# An antibody Fv against a dioxygenase ferredoxin

The target was the ferredoxin subunit of 3-phenylpropionate/trans-cinnamate dioxygenase from Sphingomonadaceae.

Target sequence: MTGYVDVCALSEIPNGKHRAYTLSGTAILVCRSGNDVFAIENRCSHLNFPLKGGRQIGCEIICPHHGARFDFRTGKAVGGPAVDPIQHFEVRIHNDRVEIRPRIESKSWLRSAEQKDI

Starting Fv: VH: QVQLVESGGGVVRPGRSLRLSCAASGFPVEDAGMNWVRQAPGKGLEWVAYIVGEEAVQYYRDSVKGRFTISRDDSKNTLYLQMNSLRTEDTAVYYCARIPNDAFDPGPSADGMDVWGLGTTVTVSS VL: DIVMTQSPLSLSVTPGEPASISCRSSQSLVFRNGKAILDWYLQKPGHSPQLLIYLVSKRASGVPDRFSGSGSGTEYTLKISRVEAEDVGVYYCMQMDPESRTFGQGTKLEIK

Predicted complex (target, then binder):
Amino acid sequence: MTGYVDVCALSEIPNGKHRAYTLSGTAILVCRSGNDVFAIENRCSHLNFPLKGGRQIGCEIICPHHGARFDFRTGKAVGGPAVDPIQHFEVRIHNDRVEIRPRIESKSWLRSAEQKDI
Amino acid sequence: QVQLVESGGGVVRPGRSLRLSCAASGFPVEDAGMNWVRQAPGKGLEWVAYIVGEEAVQYYRDSVKGRFTISRDDSKNTLYLQMNSLRTEDTAVYYCARIPNDAFDPGPSADGMDVWGLGTTVTVSS
Amino acid sequence: DIVMTQSPLSLSVTPGEPASISCRSSQSLVFRNGKAILDWYLQKPGHSPQLLIYLVSKRASGVPDRFSGSGSGTEYTLKISRVEAEDVGVYYCMQMDPESRTFGQGTKLEIK
């Protein structure tokens, strides 16, 4: 939880696309823009639906379910029905590999009965 | 202006297949979450399947997994439900229904199924 | 597998009187962020369902303000402050999560 975890090769994520991963029980979306990568929660703060499969436009990801928009560089809500930010993660590219530093935080998108220790 | 029209229902024997269609107008089908919901004669509503997003992510009720496939053809603006290995308990009126996504088309935002078709009837009997 | 249970299953109401329909879930619908996804639909005789209420308490476009929704946890209520003849039909609650949707069994509302 304090160090970087190897996730994938950079080449596995096409420019302007994203991939979903689960790291230590955390749902993460890795978004690529050019030669840069960013990592955010793969859960919309609006109604807790996955962001995977949404459209990327510029530096924004658009939730496919209800159209909440997030800046994937920061996790900030920038439009649509979402107002709260989502978690973002530190990411680096090392030897053409995407590496992410996971965090331990409460998951606002989990139902109360479904909460898991993280 | 926003409209959904189902077709492809009919009478078939158990074990056979049918493909339902839902033609959408007034919005791009890929910009919304699209559902199939069914209603057996004299019974309540039952969700069947859901498809959403540019990558067409699919979800199914457990009882139809492996037998039914939801899909869409974005060039024809049409939603499909391929129903294989039909059983008598699949007999129902099948509705398609939209969950809107306000990021692409401005309008009243609702987080539920705000537009429904008229339904198409599937009868599975010996 | 969340089970949604409605009560009553049928209701006979004199025009102008209030009506109340309950919906109970087998587990809490509330996410850790305090939001819950619970919709109400009306199916008038011979028609497709129509959305009345979404997100527990928000009225869909064109829905009169005599309809209201409330609730939290496992208990949710649709209220009609003054029933009109056009309100006849079957009312369904529905919960929604990322992978599934579950309707209640329906409540038939009749006049008289």

Binding was never measured; all structures and effects described here were computed. Binder residues carry the prefix H: (heavy chain) or L: (light chain), and target residues carry none. Numbering is sequential along each chain.

The starting design sat across two target loops. The light chain surrounded L47, N48, F49 and P50, while the heavy chain covered P64, H65 and H66, with H:N101 hydrogen-bonding to the nearby backbone. To one side, H:D31 and H:E54 formed salt bridges with R55. Each variant was made from the parent, the best design up to that point.

## H:P100S + H:F104R + L:K35E

H:P100 grazed H65 and H66, H:F104 lay against R55, and L:K35 against L47. The variant was predicted to lose affinity, and the model could not place it reliably. An arginine facing R55 may have been repelled, but no mutation could be blamed individually.

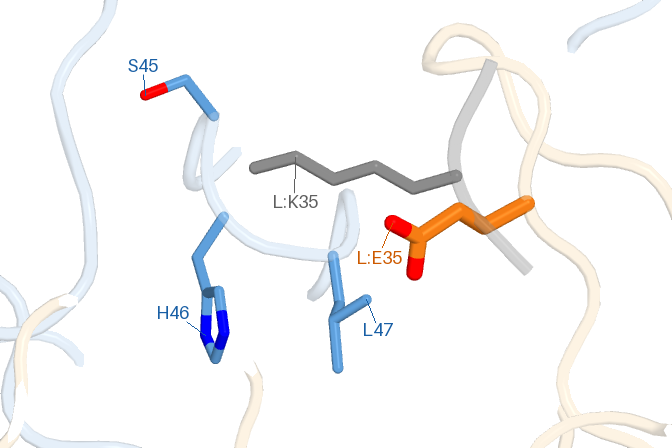
L:K35E near S45, H46 and L47, with the old side chain gray, the new one orange and target residues blue. Each close-up shows one of several predicted models, with close polar atoms joined by dashes; the description keeps to bonds found in a majority of the models.

## H:V52Y + H:N101Q + L:L55W

H:V52 rested on P64 and H65, H:N101 bonded to the backbone of C63, P64 and G67, and L:L55 met L47. The computed effect on binding was unfavorable. No dependable binding mode emerged, perhaps because the larger side chains crowded the interface.

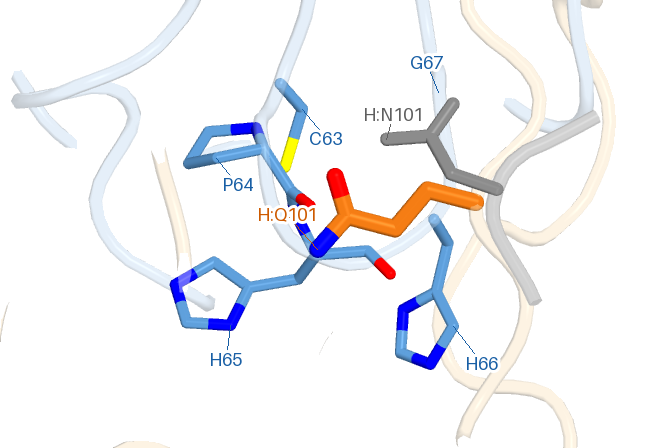
H:N101Q, laid onto the earlier design's pose, beside target residues C63 to G67.

## H:G53A

H:G53, in CDR-H2, made glancing contact with the target's G53 and P64. When alanine was introduced, predicted binding was weakened. The placement of the Fv became uncertain, suggesting that the loop needed glycine's small size or backbone freedom.

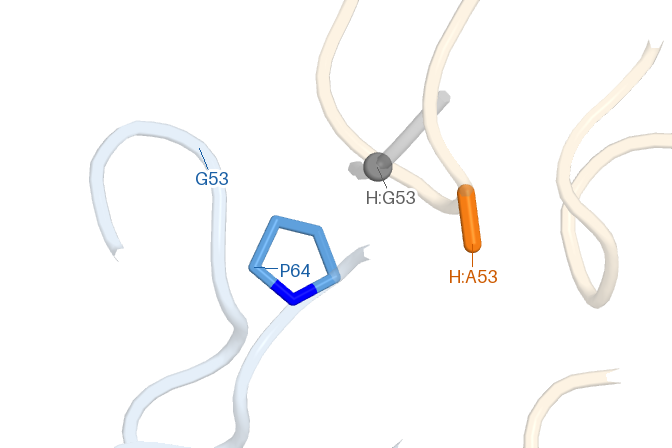
H:G53A beside the target's G53 and P64.

## H:Y59N

H:Y59, also in CDR-H2, brushed P50 and H65. With asparagine there, engagement was expected to be preserved. The new residue had no lasting contact, and the hydrogen bond from H:Y50 to H65 disappeared as H:E55 gained a backbone bond to G53. The ring appeared dispensable, and the starting design remained the parent.

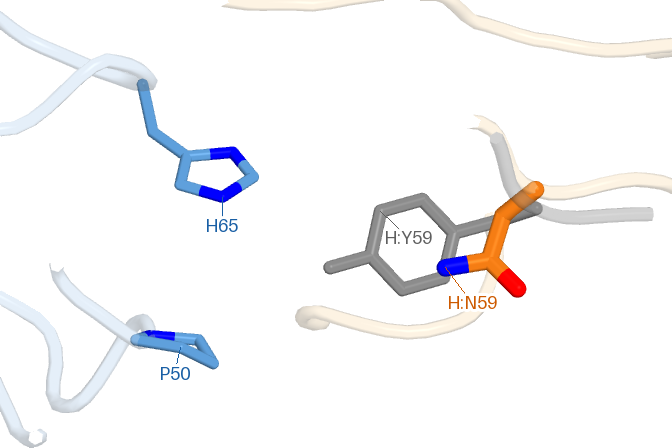
H:Y59N with P50 and H65.

## L:F31Q

L:F31, in CDR-L1, leaned on N48. The model suggested that glutamine greatly enhanced recognition of the target. L:Q31 lay against both L47 and N48, hydrogen-bonding to N48 and to the backbone of L47. Its amide probably satisfied polar groups that a phenyl ring could only cover.

Elsewhere, H:E55 gained a salt bridge with K52 and a backbone bond to G53, and L:K35 bonded to H46, although H:N101 lost its packing against H66. This variant became the parent.

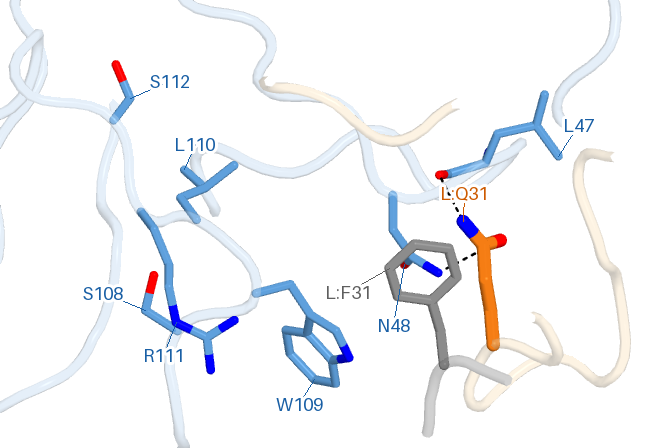
L:F31Q with L47, N48 and target residues S108 to S112.

## H:D111Y

In the new parent, H:D111 of CDR-H3 hydrogen-bonded to H46 and touched L47 and H66. The modelled effect of tyrosine was unfavorable. The ring lay against H46, H66 and P81, but H46 lost its hydrogen bonds from both this position and L:K35. In this background, the new packing apparently did not repay the loss.

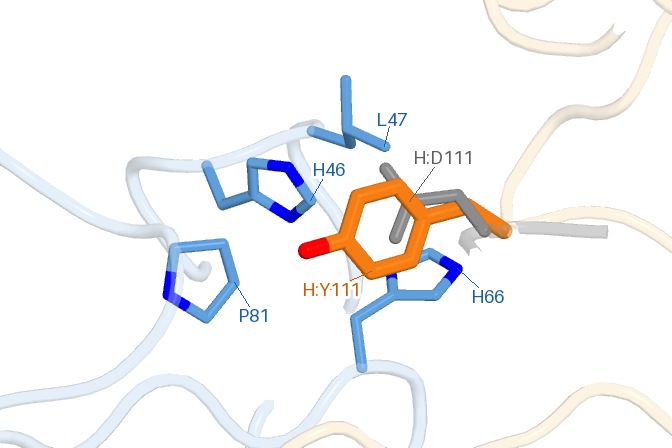
H:D111Y among H46, L47, H66 and P81.

## L:R32M

L:R32, in CDR-L1, had no persistent target contact. When methionine replaced it, predicted binding was essentially unchanged, and the parent was kept. Methionine found no partner either. L:N33 and L:K35 lost their hydrogen bonds to H46, which suggested that neither bond was decisive.

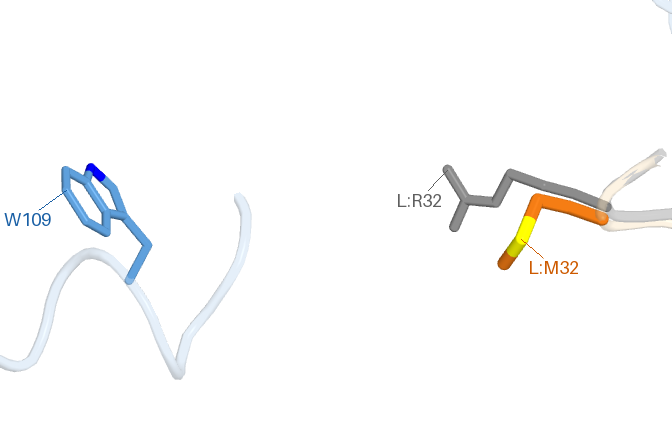
L:R32M with the target's W109.

## H:D31N

H:D31, in CDR-H1, formed a salt bridge with R55. If the binder took on asparagine, engagement was expected to hold steady. The amide hydrogen-bonded to R55, so a neutral polar partner seemed sufficient. H:D111 gained contacts with H46 and H66, while H:V57 left K52. The mutation was not carried forward.

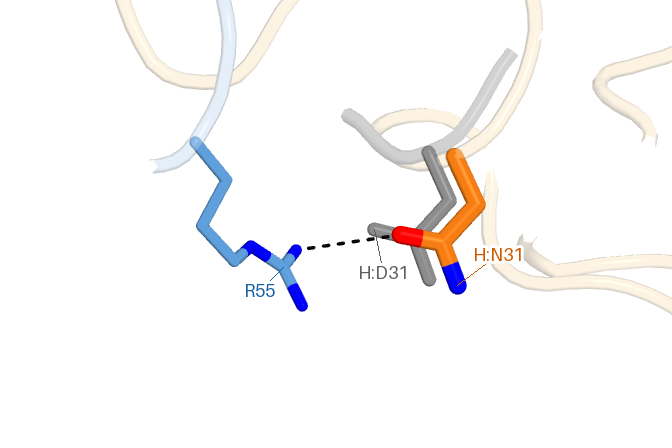
H:D31N beside R55.

## H:D31S

Serine replaced the same aspartate opposite R55. The model suggested that this hindered recognition. H:S31 held no stable contact, although H:N101 regained its packing against H66. Serine was probably too short to reach the guanidinium group.

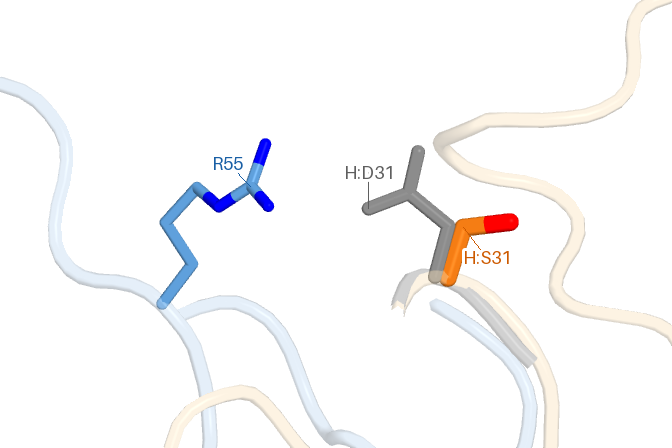
H:D31S beside R55.

## H:D31L

Leucine, similar in shape to aspartate but nonpolar, took its place facing R55. The prediction was a worse binder. Leucine only skimmed R55; H:E54 lost a salt bridge with K17 and H:E55 its backbone bond to G53, though H:D111 gained one to H66. Together, the substitutions at H:D31 suggested that hydrogen bonding to R55 mattered more than charge or shape alone.

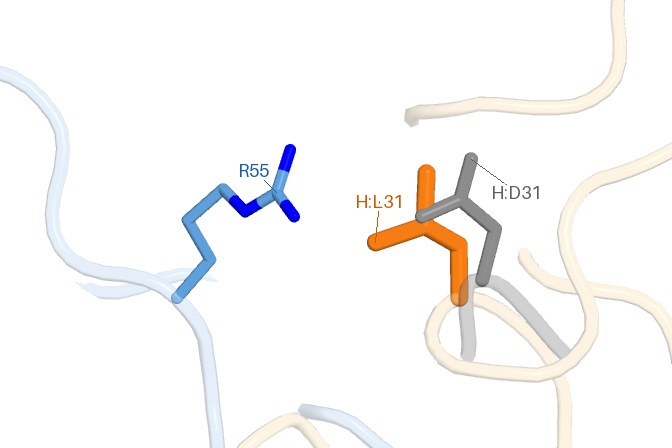
H:D31L beside R55.

## H:V52H + H:E55D + H:D102T

H:V52 rested on P64 and H65, H:E55 engaged K52 and G53, and H:D102 shared a backbone hydrogen bond with H66 and touched P81. The variant was predicted to lose much affinity, and no reliable complex was obtained. A bulkier, polar residue against P64 or a shorter acid opposite K52 could have contributed, but the effects were not separable.

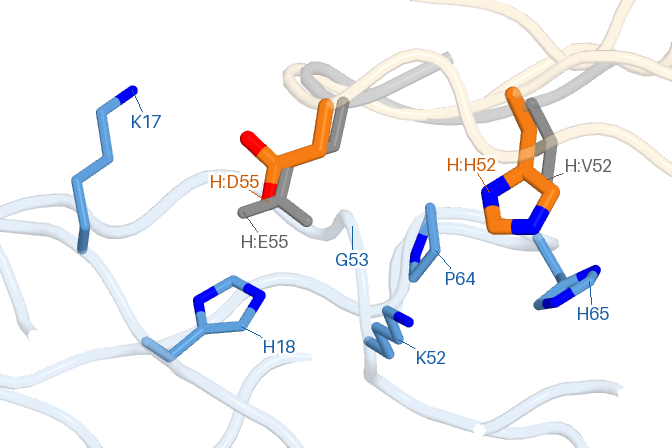
H:E55D and H:V52H with K17, K52, G53, P64 and H65.

## H:A103Q

H:A103, in CDR-H3, sat against I62 and G67. The computed effect of glutamine was unfavorable. It kept both contacts, but H:N101 lost its bond to the C63 backbone and L:K35 its bond to H46. The longer side chain may have nudged the loop out of register.

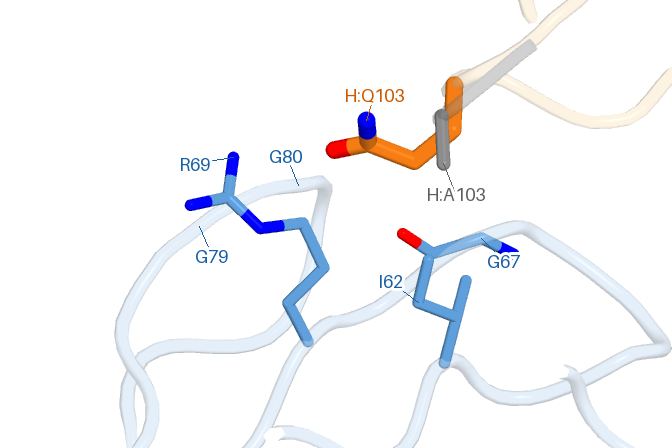
H:A103Q with I62, G67, R69, G79 and G80.

## H:D111S

Serine replaced the aspartate that bonded to H46 and touched L47 and H66. With this mutation in the parent, modelled binding was weakened. H:S111 lay against H66 and made a backbone hydrogen bond to it, and L:E99 gained a salt bridge with the target's R111. As with tyrosine, however, neither this position nor L:K35 bonded to H46, a plausible shared cost.

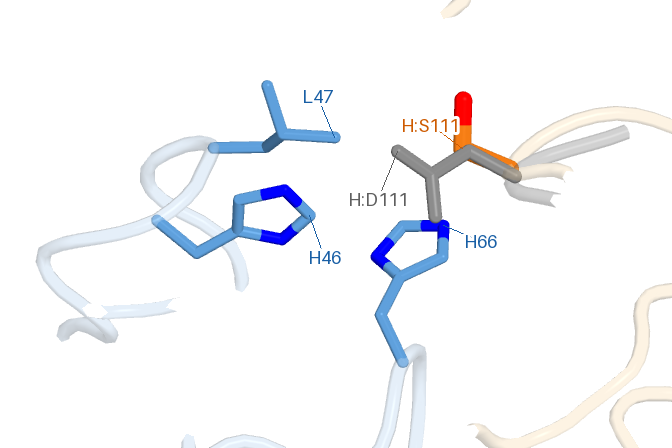
H:D111S with H46, L47 and H66.

## H:E30Y + H:I99Y + H:N101E

H:E30 lightly touched R55, H:I99 grazed H65 and H66, and H:N101 bonded to the backbone of C63 and P64. With these mutations, engagement was expected to be severely impaired. The model found no convincing placement. Glutamate's side chain cannot donate hydrogen bonds to backbone carbonyls as asparagine's can, though crowding by the tyrosines was also possible.

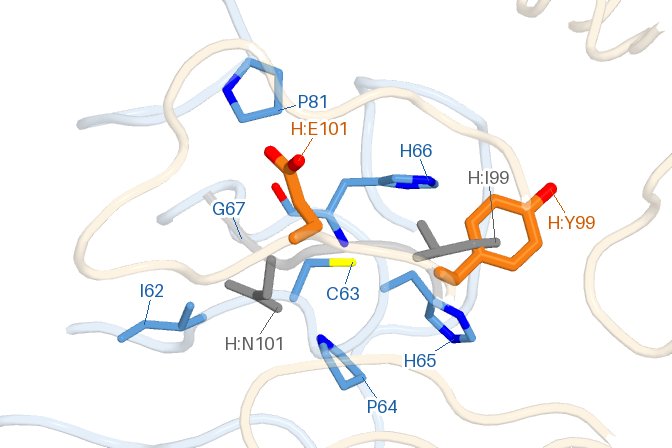
H:N101E and H:I99Y with target residues I62 to G67 and P81.

## H:D111Y + H:D114N + L:K58N

H:D111 bonded to H46 and touched L47 and H66, whereas H:D114 in CDR-H3 and L:K58 in CDR-L2 had no lasting target contact. The prediction was a better binder, and it became the parent.

H:Y111 again lay against H46, H66 and P81, and neither new asparagine engaged the target. H:N101 regained H66, while H:D102 left P81 and L:K35 lost its bond to H46. Because tyrosine alone had been unfavorable in the same parent, the gain appeared to require one or both asparagines. They may have altered loop conformation or local electrostatics; the contacts did not explain the reversal.

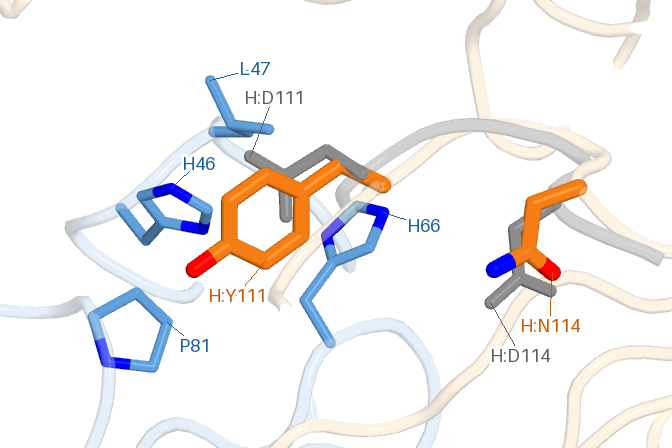
H:D111Y and H:D114N with H46, L47, H66 and P81.

## H:N101S + H:Y111T + L:P98Y

H:N101 bonded to the backbone of C63, P64 and G67, H:Y111 covered H46, H66 and P81, and L:P98 met F49 and P50. The variant was predicted to lose affinity.

Of those backbone bonds, serine kept only the one to G67. Threonine contacted L47 and H66 but not H46 or P81, and L:Y98 retained the proline's partners. Renewed contacts from H:A103 to I62 and L:Q31 to L47 did not compensate. The smaller CDR-H3 side chains were a plausible cause, though neither was tested alone.

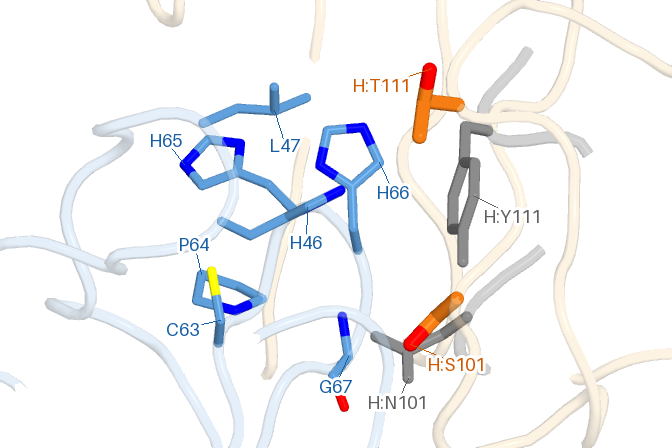
H:N101S and H:Y111T with H46, L47 and target residues C63 to G67.

## The final design

The best design carried L:F31Q + H:D111Y + H:D114N + L:K58N and was predicted to bind far better than the start.

Final Fv: VH: QVQLVESGGGVVRPGRSLRLSCAASGFPVEDAGMNWVRQAPGKGLEWVAYIVGEEAVQYYRDSVKGRFTISRDDSKNTLYLQMNSLRTEDTAVYYCARIPNDAFDPGPSAYGMNVWGLGTTVTVSS VL: DIVMTQSPLSLSVTPGEPASISCRSSQSLVQRNGKAILDWYLQKPGHSPQLLIYLVSNRASGVPDRFSGSGSGTEYTLKISRVEAEDVGVYYCMQMDPESRTFGQGTKLEIK

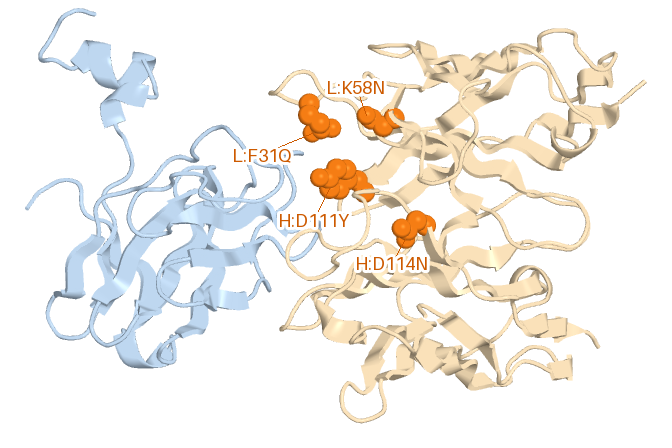
The final complex, with the target pale blue, the binder pale orange and side chains that differ from the start as orange spheres.

Its interface was modelled with moderate confidence. L:Q31 was no longer among the steady contacts, so its hydrogen bonds remained a tentative explanation for the earlier gain. L:R32 now paired with E41, close to the like charge of R43.

## What the target wanted from a binder

The predictions favored polar side chains with the right reach: asparagine at H:101 for the backbone from C63 to G67, glutamine over phenylalanine at L:31 near N48, and aspartate or asparagine at H:31 for R55. Glutamates at H:54 and H:55 matched the basic patch of K17, K52 and R55. Nonpolar contacts came from L:I37, L:L55 and L:P98 around L47, F49 and P50, and from H:V52 against P64 and H65. At H:111, aspartate was preferred to serine or tyrosine as single mutations; tyrosine was favored only alongside H:D114N + L:K58N.

The predictions disfavored enlarging H:G53 or H:A103 and placing a short or nonpolar residue at H:31. Every variant that replaced H:N101 also fared worse, although each carried other mutations.